# Mutating a nanobody against prefoldin subunit alpha

The target is prefoldin subunit alpha from Candidatus Woesearchaeota archaeon: MVEDKQMDQQKMMAQQMMAQQVQQMEQQIASVGQQIFELNTLKDNLKELKEVKNTKMKTPLGAGIFIESELKDVSTVLMGVGSGVIVKKSTDSAIEVIEKQIKELDSLSKQMQNELTEFSKHLGGI

The starting binder is a 122-residue nanobody: QVQLQESGGGSVQAGGSLTLSCAASGYTGGIKAMGWFRQAPGKENEGVAAIAKLSGIKTYADSVKGRFTISRDNAKDTVYLRMNSLKPEDTAIYYCASVTKDEEKDIFILYWGQGTQVTVSS

Modelled complex:
């Protein structure tokens, strides 16, 4: 009776710990997924920028007011690299940096998904 | 079998800091997560913090968020609990715990250490 109650309490505490981990993993997987989506969108926009033939554009000033402007040099970009530092990179080099970041995030997401699957398989949540 | 050894407990004044450590030994290859539980006199066990082995994802009880930090040493199968801004309410026996998969039986087993006393005086 006492040993059975201790065993049930230990099982419940293990399930609680694993359930909290699963919940946090789900939140982190969703966050990383959104980051990957945003980086893929940025990558695609940079690729389109390289192929722009019409350099005329309308630059918003706010409140529905625009100024006409012209793209001068689409072969390079100014890229923020953290701590307020901005570097000039070729558009191709910036795409490579973004692709490396996507690979790193995808690897992390797969690692979290594998752990999530393992923890969820052994939760007593039928 | 997994064996867990806690250390770093003791007495400290309110507002002080302590760091607990827990070393896992024995068959540690099945460990999937490690963490800390505590039991104050006359109260039920409370989960304090946990960290997943592979992803390093951390969880905390609401009562300790912002004050406690769990961390690990990947090379030594050791986890730490740094406890800052300690309160008398944190007085408890702190137990290291691991969630370990028994591959032969396809179940998870919770192992606990002997516990280490933390006393916070006002």
């Amino acid at each position: 009776m006492v040993e059975d109650k201790q065993m049930d309490q230990q099982k419940m505490m293990a399930q609680q710990m694993m359930a909290q981990q699963v919940q946090q993993m789900e939140q982190q997987i969703a966050s990383v997924g959104q980051q990957i989506f945003e980086l893929n969108t940025l990558k695609d926009n940079l690729k389109e920028l390289k192929e722009v033939k019409n350099t005329k554009m309308k630059t918003p000033l706010g409140a529905g007011i625009f100024i006409e402007s012209e793209l001068k040099d689409v072969s390079t970009v100014l890229m923020g690299v953290g701590s307020g530092v901005i570097v000039k990179k070729s558009t191709d080099s910036a795409i490579e940096v973004i692709e490396k970041q996507i690979k790193e995030l995808d690897s992390l997401s797969k690692q979290m998904q594998n752990e999530l699957t393992e923890f969820s398989k052994h939760l007593g949540g039928i | 079998q997994v064996q867990l050894q806690e250390s770093g407990g003791g007495s400290v004044q309110a507002g002080g800091s302590l760091t607990l450590s827990c070393a896992a030994s024995g068959y540690t290859g099945g460990i999937k997560a490690m963490g800390w539980f505590r039991q104050a006199p006359g109260k039920e066990n409370e989960g304090v913090a946990a960290i997943a082995k592979l992803s390093g994802i951390k969880t905390y009880a609401d009562s300790v968020k912002g004050r406690f930090t769990i961390s690990r040493d990947n090379a030594k199968d050791t986890v730490y609990l740094r406890m800052n801004s300690l309160k008398p309410e944190d007085t408890a026996i702190y137990y290291c715990a691991s969630v370990t998969k028994d591959e032969e039986k396809d179940i998870f087993i919770l192992y606990w250490g002997q516990g280490t006393q933390v006393t916070v005086s006002s």

The site lies on two helical stretches of the target. One presents Met13, Met17, Met18 and Met25 among several glutamines. The other mixes nonpolar Met112 and Phe119 with Glu115, Glu118, Lys121 and His122. The nanobody meets them with its three binding loops, CDR1 to CDR3, and part of its framework. Numbering is sequential along each chain and follows no antibody scheme.

All structures and shifts in binding described here come from computation, not experiment. Each mutant is compared with the parent sequence, meaning the best design so far. Mutations are always in the binder.

## Lys32 to Tyr

What happens when Lys32 in CDR1 becomes tyrosine?

Result: Predicted affinity decreases, and the mutation is dropped. Lys32 rests against target Glu118 and Phe119 and forms a salt bridge with the glutamate. The mutant cannot be placed reliably on the target, so its contacts are unknown. Tyrosine removes the charge, and its rigid ring may fit less easily than a flexible lysine.

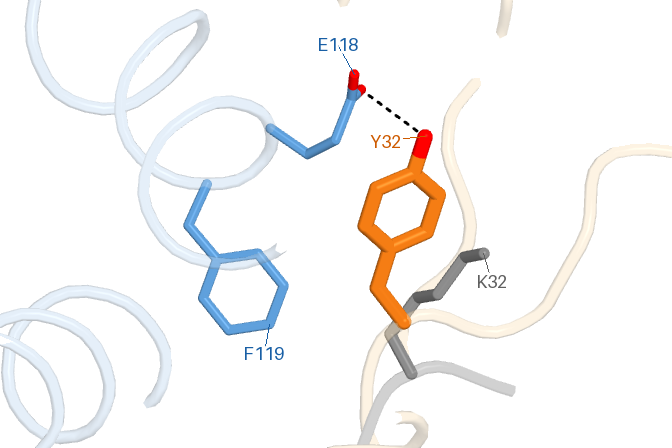
Lys32 to Tyr, with the old side chain in gray, the new one in orange, and target Glu118 and Phe119 in blue. Each close-up shows one of several predicted models, with close polar atoms joined by dashes; some don't hold up in repeat predictions, and the text doesn't count them.

## Gly35 to Arg and Lys101 to Ala

How does the binder fare with Gly35 to Arg in CDR1 and Lys101 to Ala in CDR3?

Result: It is predicted to bind far worse, so the parent sequence stays. Gly35 only grazes target Met17, while Lys101 forms a salt bridge with target Glu118. No dependable binding arrangement emerges for the mutant. Arginine may crowd a nonpolar surface, and alanine cannot keep the bridge, but the two effects are not separated.

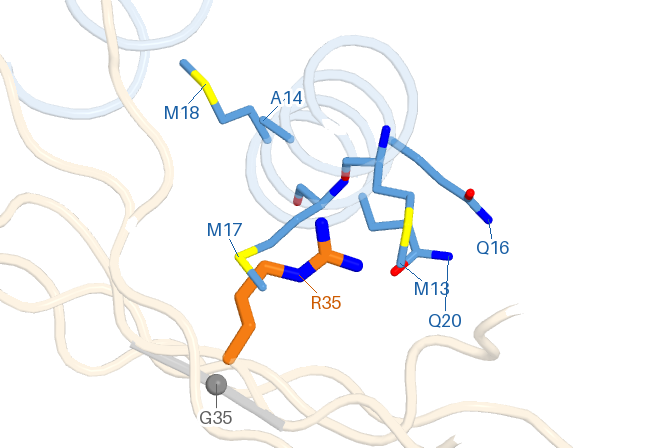
Gly35 to Arg, overlaid on the parent's pose, with target residues including Met13, Met17 and Met18.

## Lys32 to Trp and Ile107 to Ser

What follows from pairing Lys32 to Trp with Ile107 to Ser in CDR3?

Result: Predicted binding is weaker, and neither mutation is kept. The mutant's placement is uncertain. Ile107 has no consistent contact to lose, whereas Lys32 touches target Glu118 and Phe119. Given the tyrosine outcome, a bulky ring at position 32 is the likelier cause.

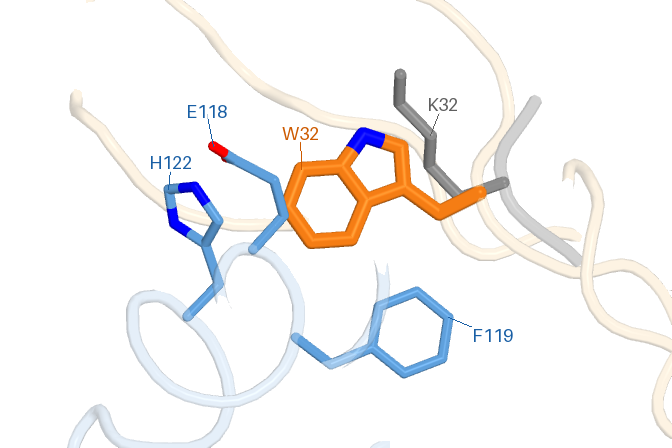
Lys32 to Trp, with target Glu118, Phe119 and His122.

## Ile107 to Val and Phe108 to Leu

What is the effect of two neighboring CDR3 mutations, Ile107 to Val and Phe108 to Leu?

Result: The pair is predicted to be beneficial, and this mutant becomes the parent sequence. Leu108 keeps the phenylalanine's contacts with target Met18 and His122, and Val107 now brushes that histidine. Binder Asp106 gains a salt bridge with target Lys121, and binder Lys101 settles against target Glu118. Meanwhile, binder Lys32 loses its packing and salt bridge with that glutamate, and framework Trp112 loses its packing on target Met13. The smaller side chains may let CDR3 seat better, though neither can be credited alone.

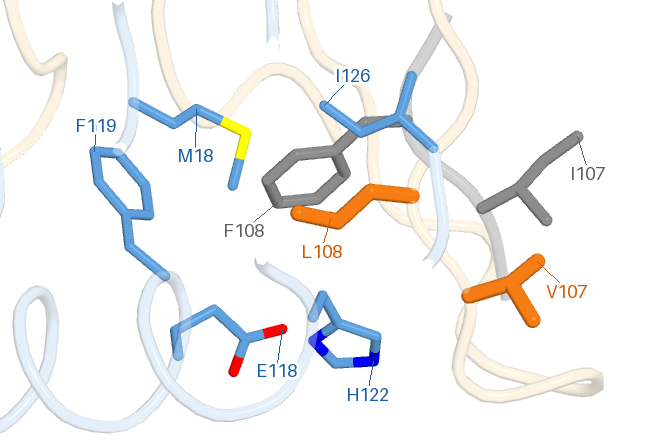
Phe108 to Leu and Ile107 to Val, with target Met18, Glu118, Phe119, His122 and Ile126.

## Ala52 to Lys and Leu108 to Ser

How does binding respond to Ala52 to Lys in CDR2 together with Leu108 to Ser?

Result: Predicted affinity decreases sharply, and both are discarded. In the parent sequence, Ala52 lies against target Phe119, and Leu108 against target Met18 and His122. The mutant yields no trustworthy complex. A long charged chain beside the target's ring could be responsible, as could the loss of leucine's nonpolar surface.

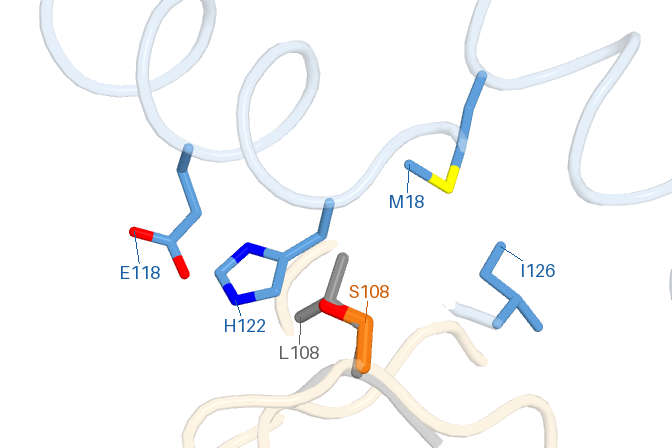
Leu108 to Ser, overlaid on the parent's pose, with target Met18, Glu118, His122 and Ile126.

## Ala50 to Lys and Asp106 to Phe

What do Ala50 to Lys in CDR2 and Asp106 to Phe in CDR3 do together?

Result: They are predicted to be strongly deleterious and are not kept. Ala50 makes a backbone hydrogen bond with target Gln21. Asp106, though near the like charge of target Glu118, pairs with target Lys121 and hydrogen-bonds to target His122. The mutant's orientation is unresolved. Lysine may be too long for position 50, and phenylalanine gives up aspartate's polar side-chain contacts while adding bulk.

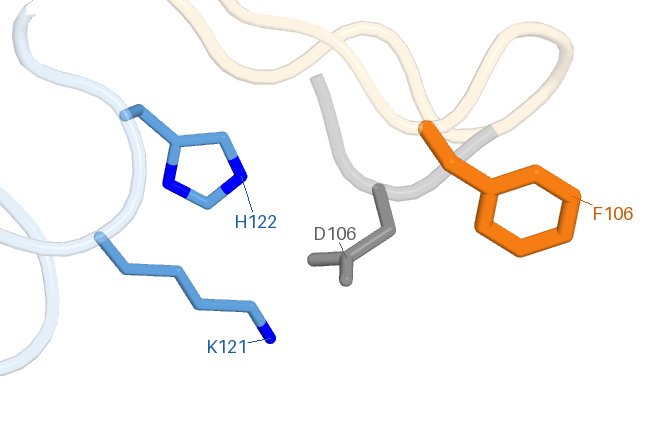
Asp106 to Phe, overlaid on the parent's pose, with target Lys121 and His122.

## Lys32 to His and Ala50 to Leu

How does a mutant carrying Lys32 to His and Ala50 to Leu compare?

Result: It is predicted to bind worse, and the parent sequence stands. His32 touches target Glu118 as well as Phe119. Leu50 lies against target Met17 and Gln21 but lacks alanine's backbone hydrogen bond to the latter. Elsewhere, binder Ser55, Lys101 and Leu110 lose packing on target Met112, Glu118 and Gln10, respectively, and Lys101 nears the like charge of target Lys121. The new local contacts seem to come at the expense of the wider fit.

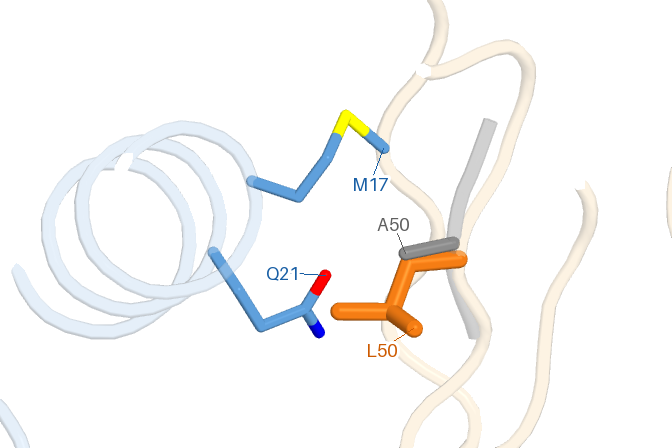
Ala50 to Leu, with target Met17 and Gln21.

## Val99 to Ile

What does one extra carbon do when Val99 in CDR3 becomes isoleucine?

Result: Predicted affinity increases, and Ile99 is carried forward. Val99 rests on target Met18, whereas Ile99 only skims target Ala14 and Ile126. These contacts do not explain the gain.

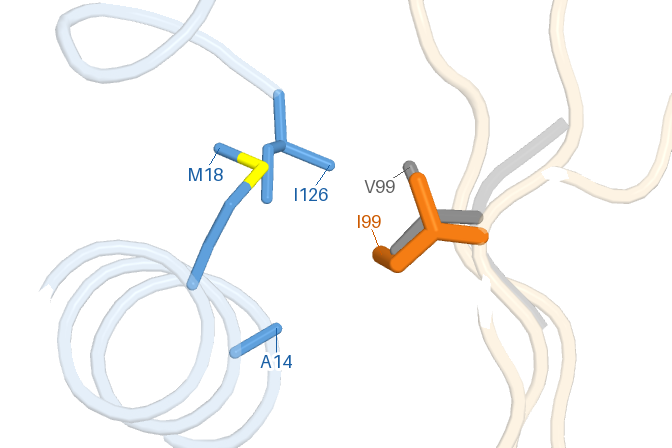
Val99 to Ile, with target Ala14, Met18 and Ile126.

## Lys53 to Arg and Leu54 to Asn

What comes of Lys53 to Arg and Leu54 to Asn, both in CDR2?

Result: The pair is predicted to be neutral and is not adopted. Either basic residue at position 53 scarcely reaches target Glu115. Asn54 keeps leucine's packing and backbone hydrogen bond with that glutamate, suggesting that the main chain matters more here than the side chain.

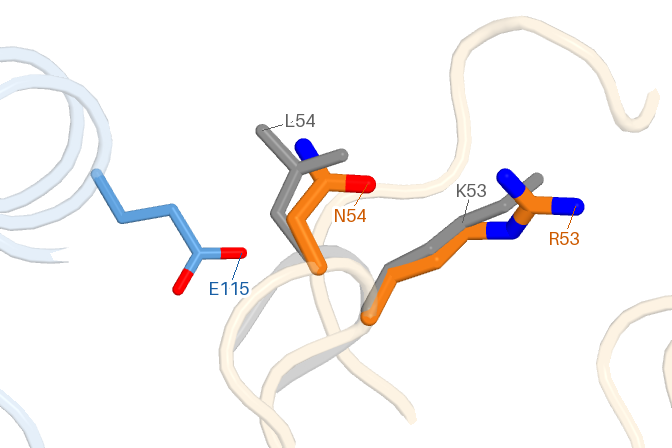
Leu54 to Asn and Lys53 to Arg, with target Glu115.

## Leu108 to Arg

What happens when Leu108 alone changes to arginine?

Result: Predicted binding is much weaker, so leucine stays. Leu108 sits against target Met18 and His122, and the arginine mutant finds no convincing position on the target. As with the serine-containing mutant, the outcome suggests that this spot needs a nonpolar side chain. Here no second mutation shares the blame.

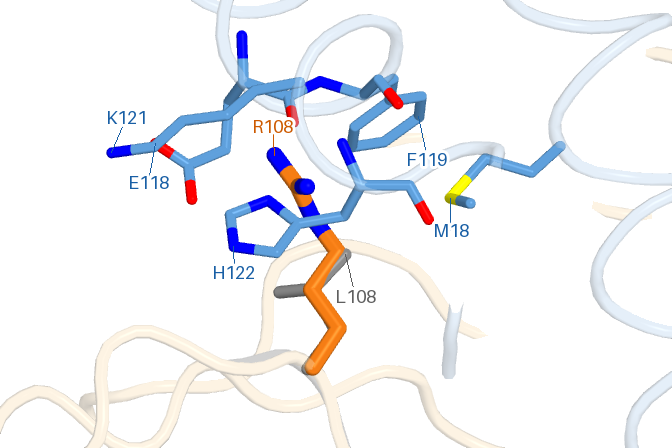
Leu108 to Arg, overlaid on the parent's pose, with target Met18, Glu118, Phe119, Lys121 and His122.

## Leu54 to Gln

How does Leu54 to Gln affect the design?

Result: Predicted affinity is essentially unchanged, and the parent sequence is retained. Gln54 preserves the packing and backbone hydrogen bond with target Glu115 and also reaches target Gln111. Binder Trp112 gains a hydrogen bond to target Gln10. Such polar contacts may simply replace equally good ones with water.

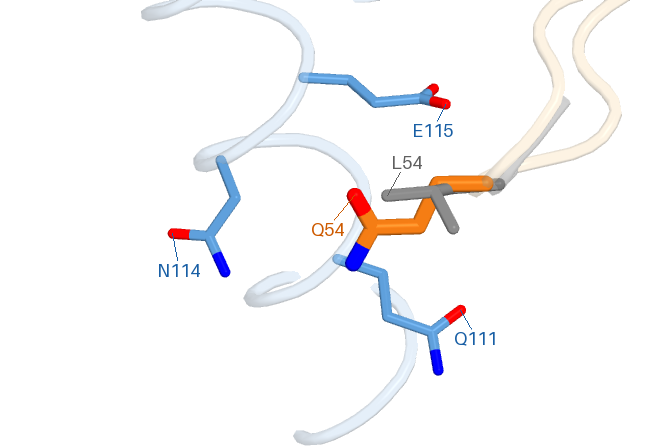
Leu54 to Gln, with target Gln111, Asn114 and Glu115.

## Ala50 to Ser and Ile57 to Val

What is the outcome of Ala50 to Ser with Ile57 to Val, both in CDR2?

Result: The mutant is predicted to bind better and becomes the parent sequence. Ser50 touches target Met17 and hydrogen-bonds to target Gln21, replacing alanine's backbone bond. Val57 keeps isoleucine's backbone bond to that glutamine and its packing with target Gln24, Met25, Gln28 and Met112.

Binder Ser55, Ile99 and Leu108 gain contact with target Gln111, Met17 and Phe119, respectively. In exchange, binder Thr59 loses its hydrogen bond to target Gln21, and binder Ala33 and Lys101 lose packing on target Phe119 and Glu118, respectively. A small hydroxyl may suit a space too tight for leucine or lysine, but Val57 could also account for the gain.

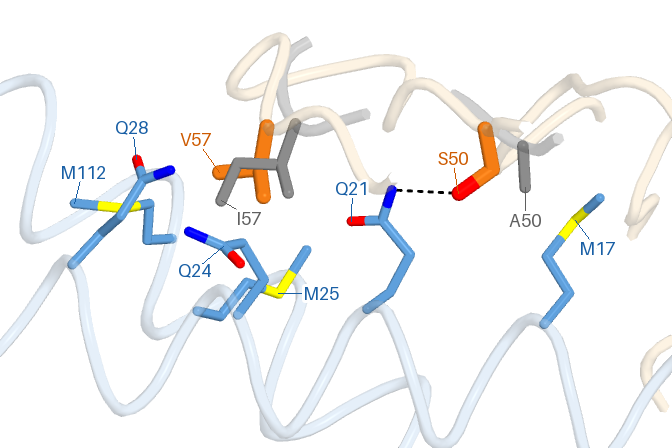
Ile57 to Val and Ala50 to Ser, with target Met17, Gln21, Gln24, Met25, Gln28 and Met112.

## Lys58 to Asn

What does removing a CDR2 charge through Lys58 to Asn do?

Result: The mutation is predicted to be neutral and is left out. Both side chains make only glancing contact with target Gln21 and Gln24, which probably explains the indifference. Binder Lys101 regains packing on target Glu118 without evident benefit.

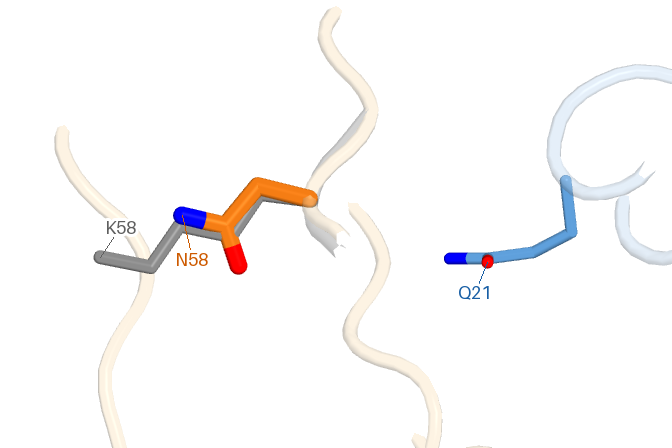
Lys58 to Asn, with target Gln21.

## Lys58 to Leu and Ile109 to Tyr

How does Lys58 to Leu fare alongside Ile109 to Tyr in CDR3?

Result: Predicted binding stays about level, and neither is carried forward. Leu58, like lysine, hardly meets target Gln21 and Gln24. Ile109 brushes target Gln10, while Tyr109 has no lasting contact. Both positions appear peripheral.

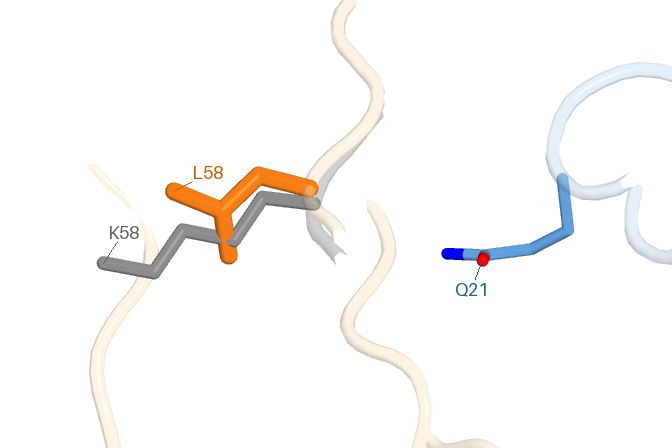
Lys58 to Leu, with target Gln21.

## Val107 to Tyr and Leu110 to Met

What happens in CDR3 with Val107 to Tyr and Leu110 to Met?

Result: The mutant is predicted to bind about as well as the parent sequence, which stays. Tyr107 only grazes target His122, as valine does. Met110 keeps leucine's contacts with target Met13 and Ala14 and extends to Met17, while binder Ile99 picks up target Met18. Leucine may already cover this patch adequately.

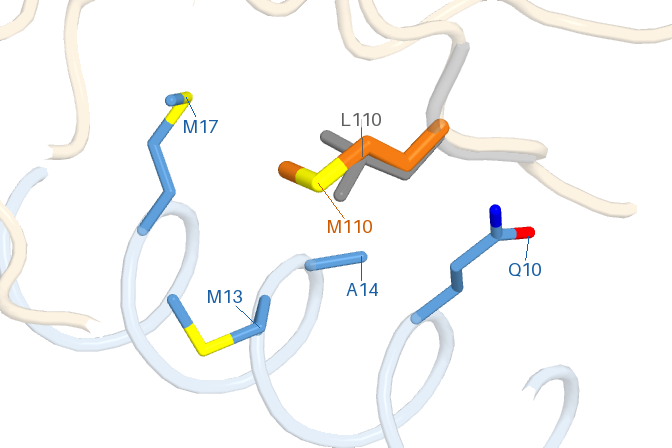
Leu110 to Met, with target Gln10, Met13, Ala14 and Met17.

## Asp106 to Gly

What is the effect of Asp106 to Gly, which removes the side chain?

Result: Predicted affinity barely moves, and aspartate is retained. Gly106 keeps the backbone hydrogen bond to target His122 but loses the salt bridge with target Lys121. The bridge from binder Lys101 to target Glu118 also disappears. These charge pairs apparently add little, as is common for salt bridges exposed to water.

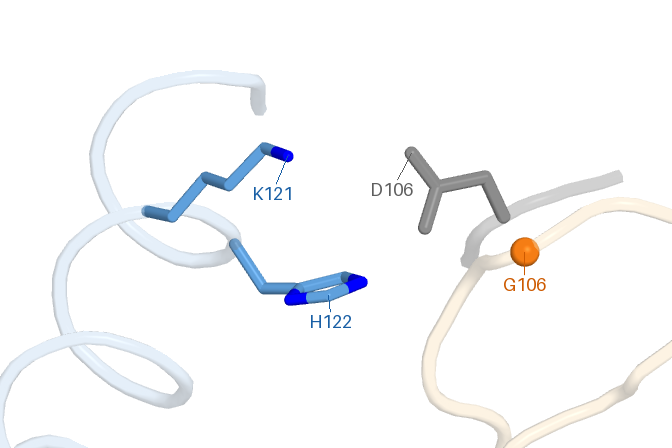
Asp106 to Gly, with target Lys121 and His122.

## The resulting design

The best design carries Ala50 to Ser, Ile57 to Val, Val99 to Ile, Ile107 to Val and Phe108 to Leu. It is predicted to bind far better than the starting nanobody, with moderate confidence in the modelled interface.

Its sequence is: QVQLQESGGGSVQAGGSLTLSCAASGYTGGIKAMGWFRQAPGKENEGVASIAKLSGVKTYADSVKGRFTISRDNAKDTVYLRMNSLKPEDTAIYYCASITKDEEKDVLILYWGQGTQVTVSS

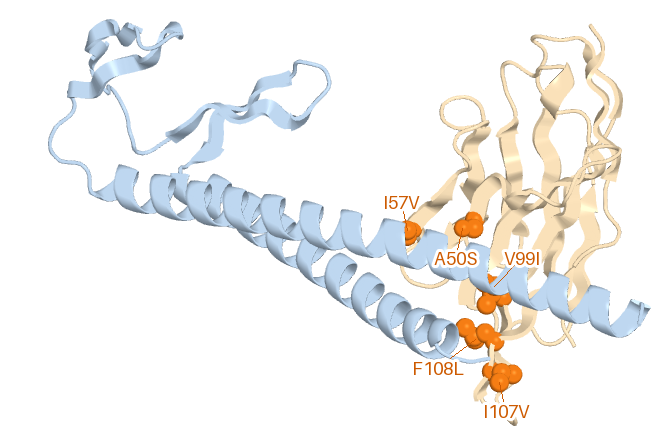
The whole final complex, with the target in pale blue, the binder in pale orange, and side chains that differ from the start as orange spheres.

## What this target wants from a binder

The predictions favor medium-sized nonpolar side chains over the target's methionines. Binder Leu108 covers target Met18, Phe119 and His122, isoleucine is preferred to valine at binder position 99, and leucine or methionine serves at 110. Framework Phe37, Asn45 and Trp112 meet target Met13, although no mutant tests them.

In CDR2, the favored pairing is Ser50 with Val57, both hydrogen-bonded to target Gln21, while binder residues 54 and 55 hold target Glu115. In CDR1, lysine remains the preferred residue at 32, beside target Phe119. Binder positions 53, 54, 58, 107 and 109 tolerate change, and the CDR3 salt bridges look dispensable.

The predictions most clearly disfavor arginine at binder position 108 and tyrosine at 32. Paired mutations also argue, less directly, against serine at 108, other rings at 32, and large side chains at the small positions 35, 50 and 52.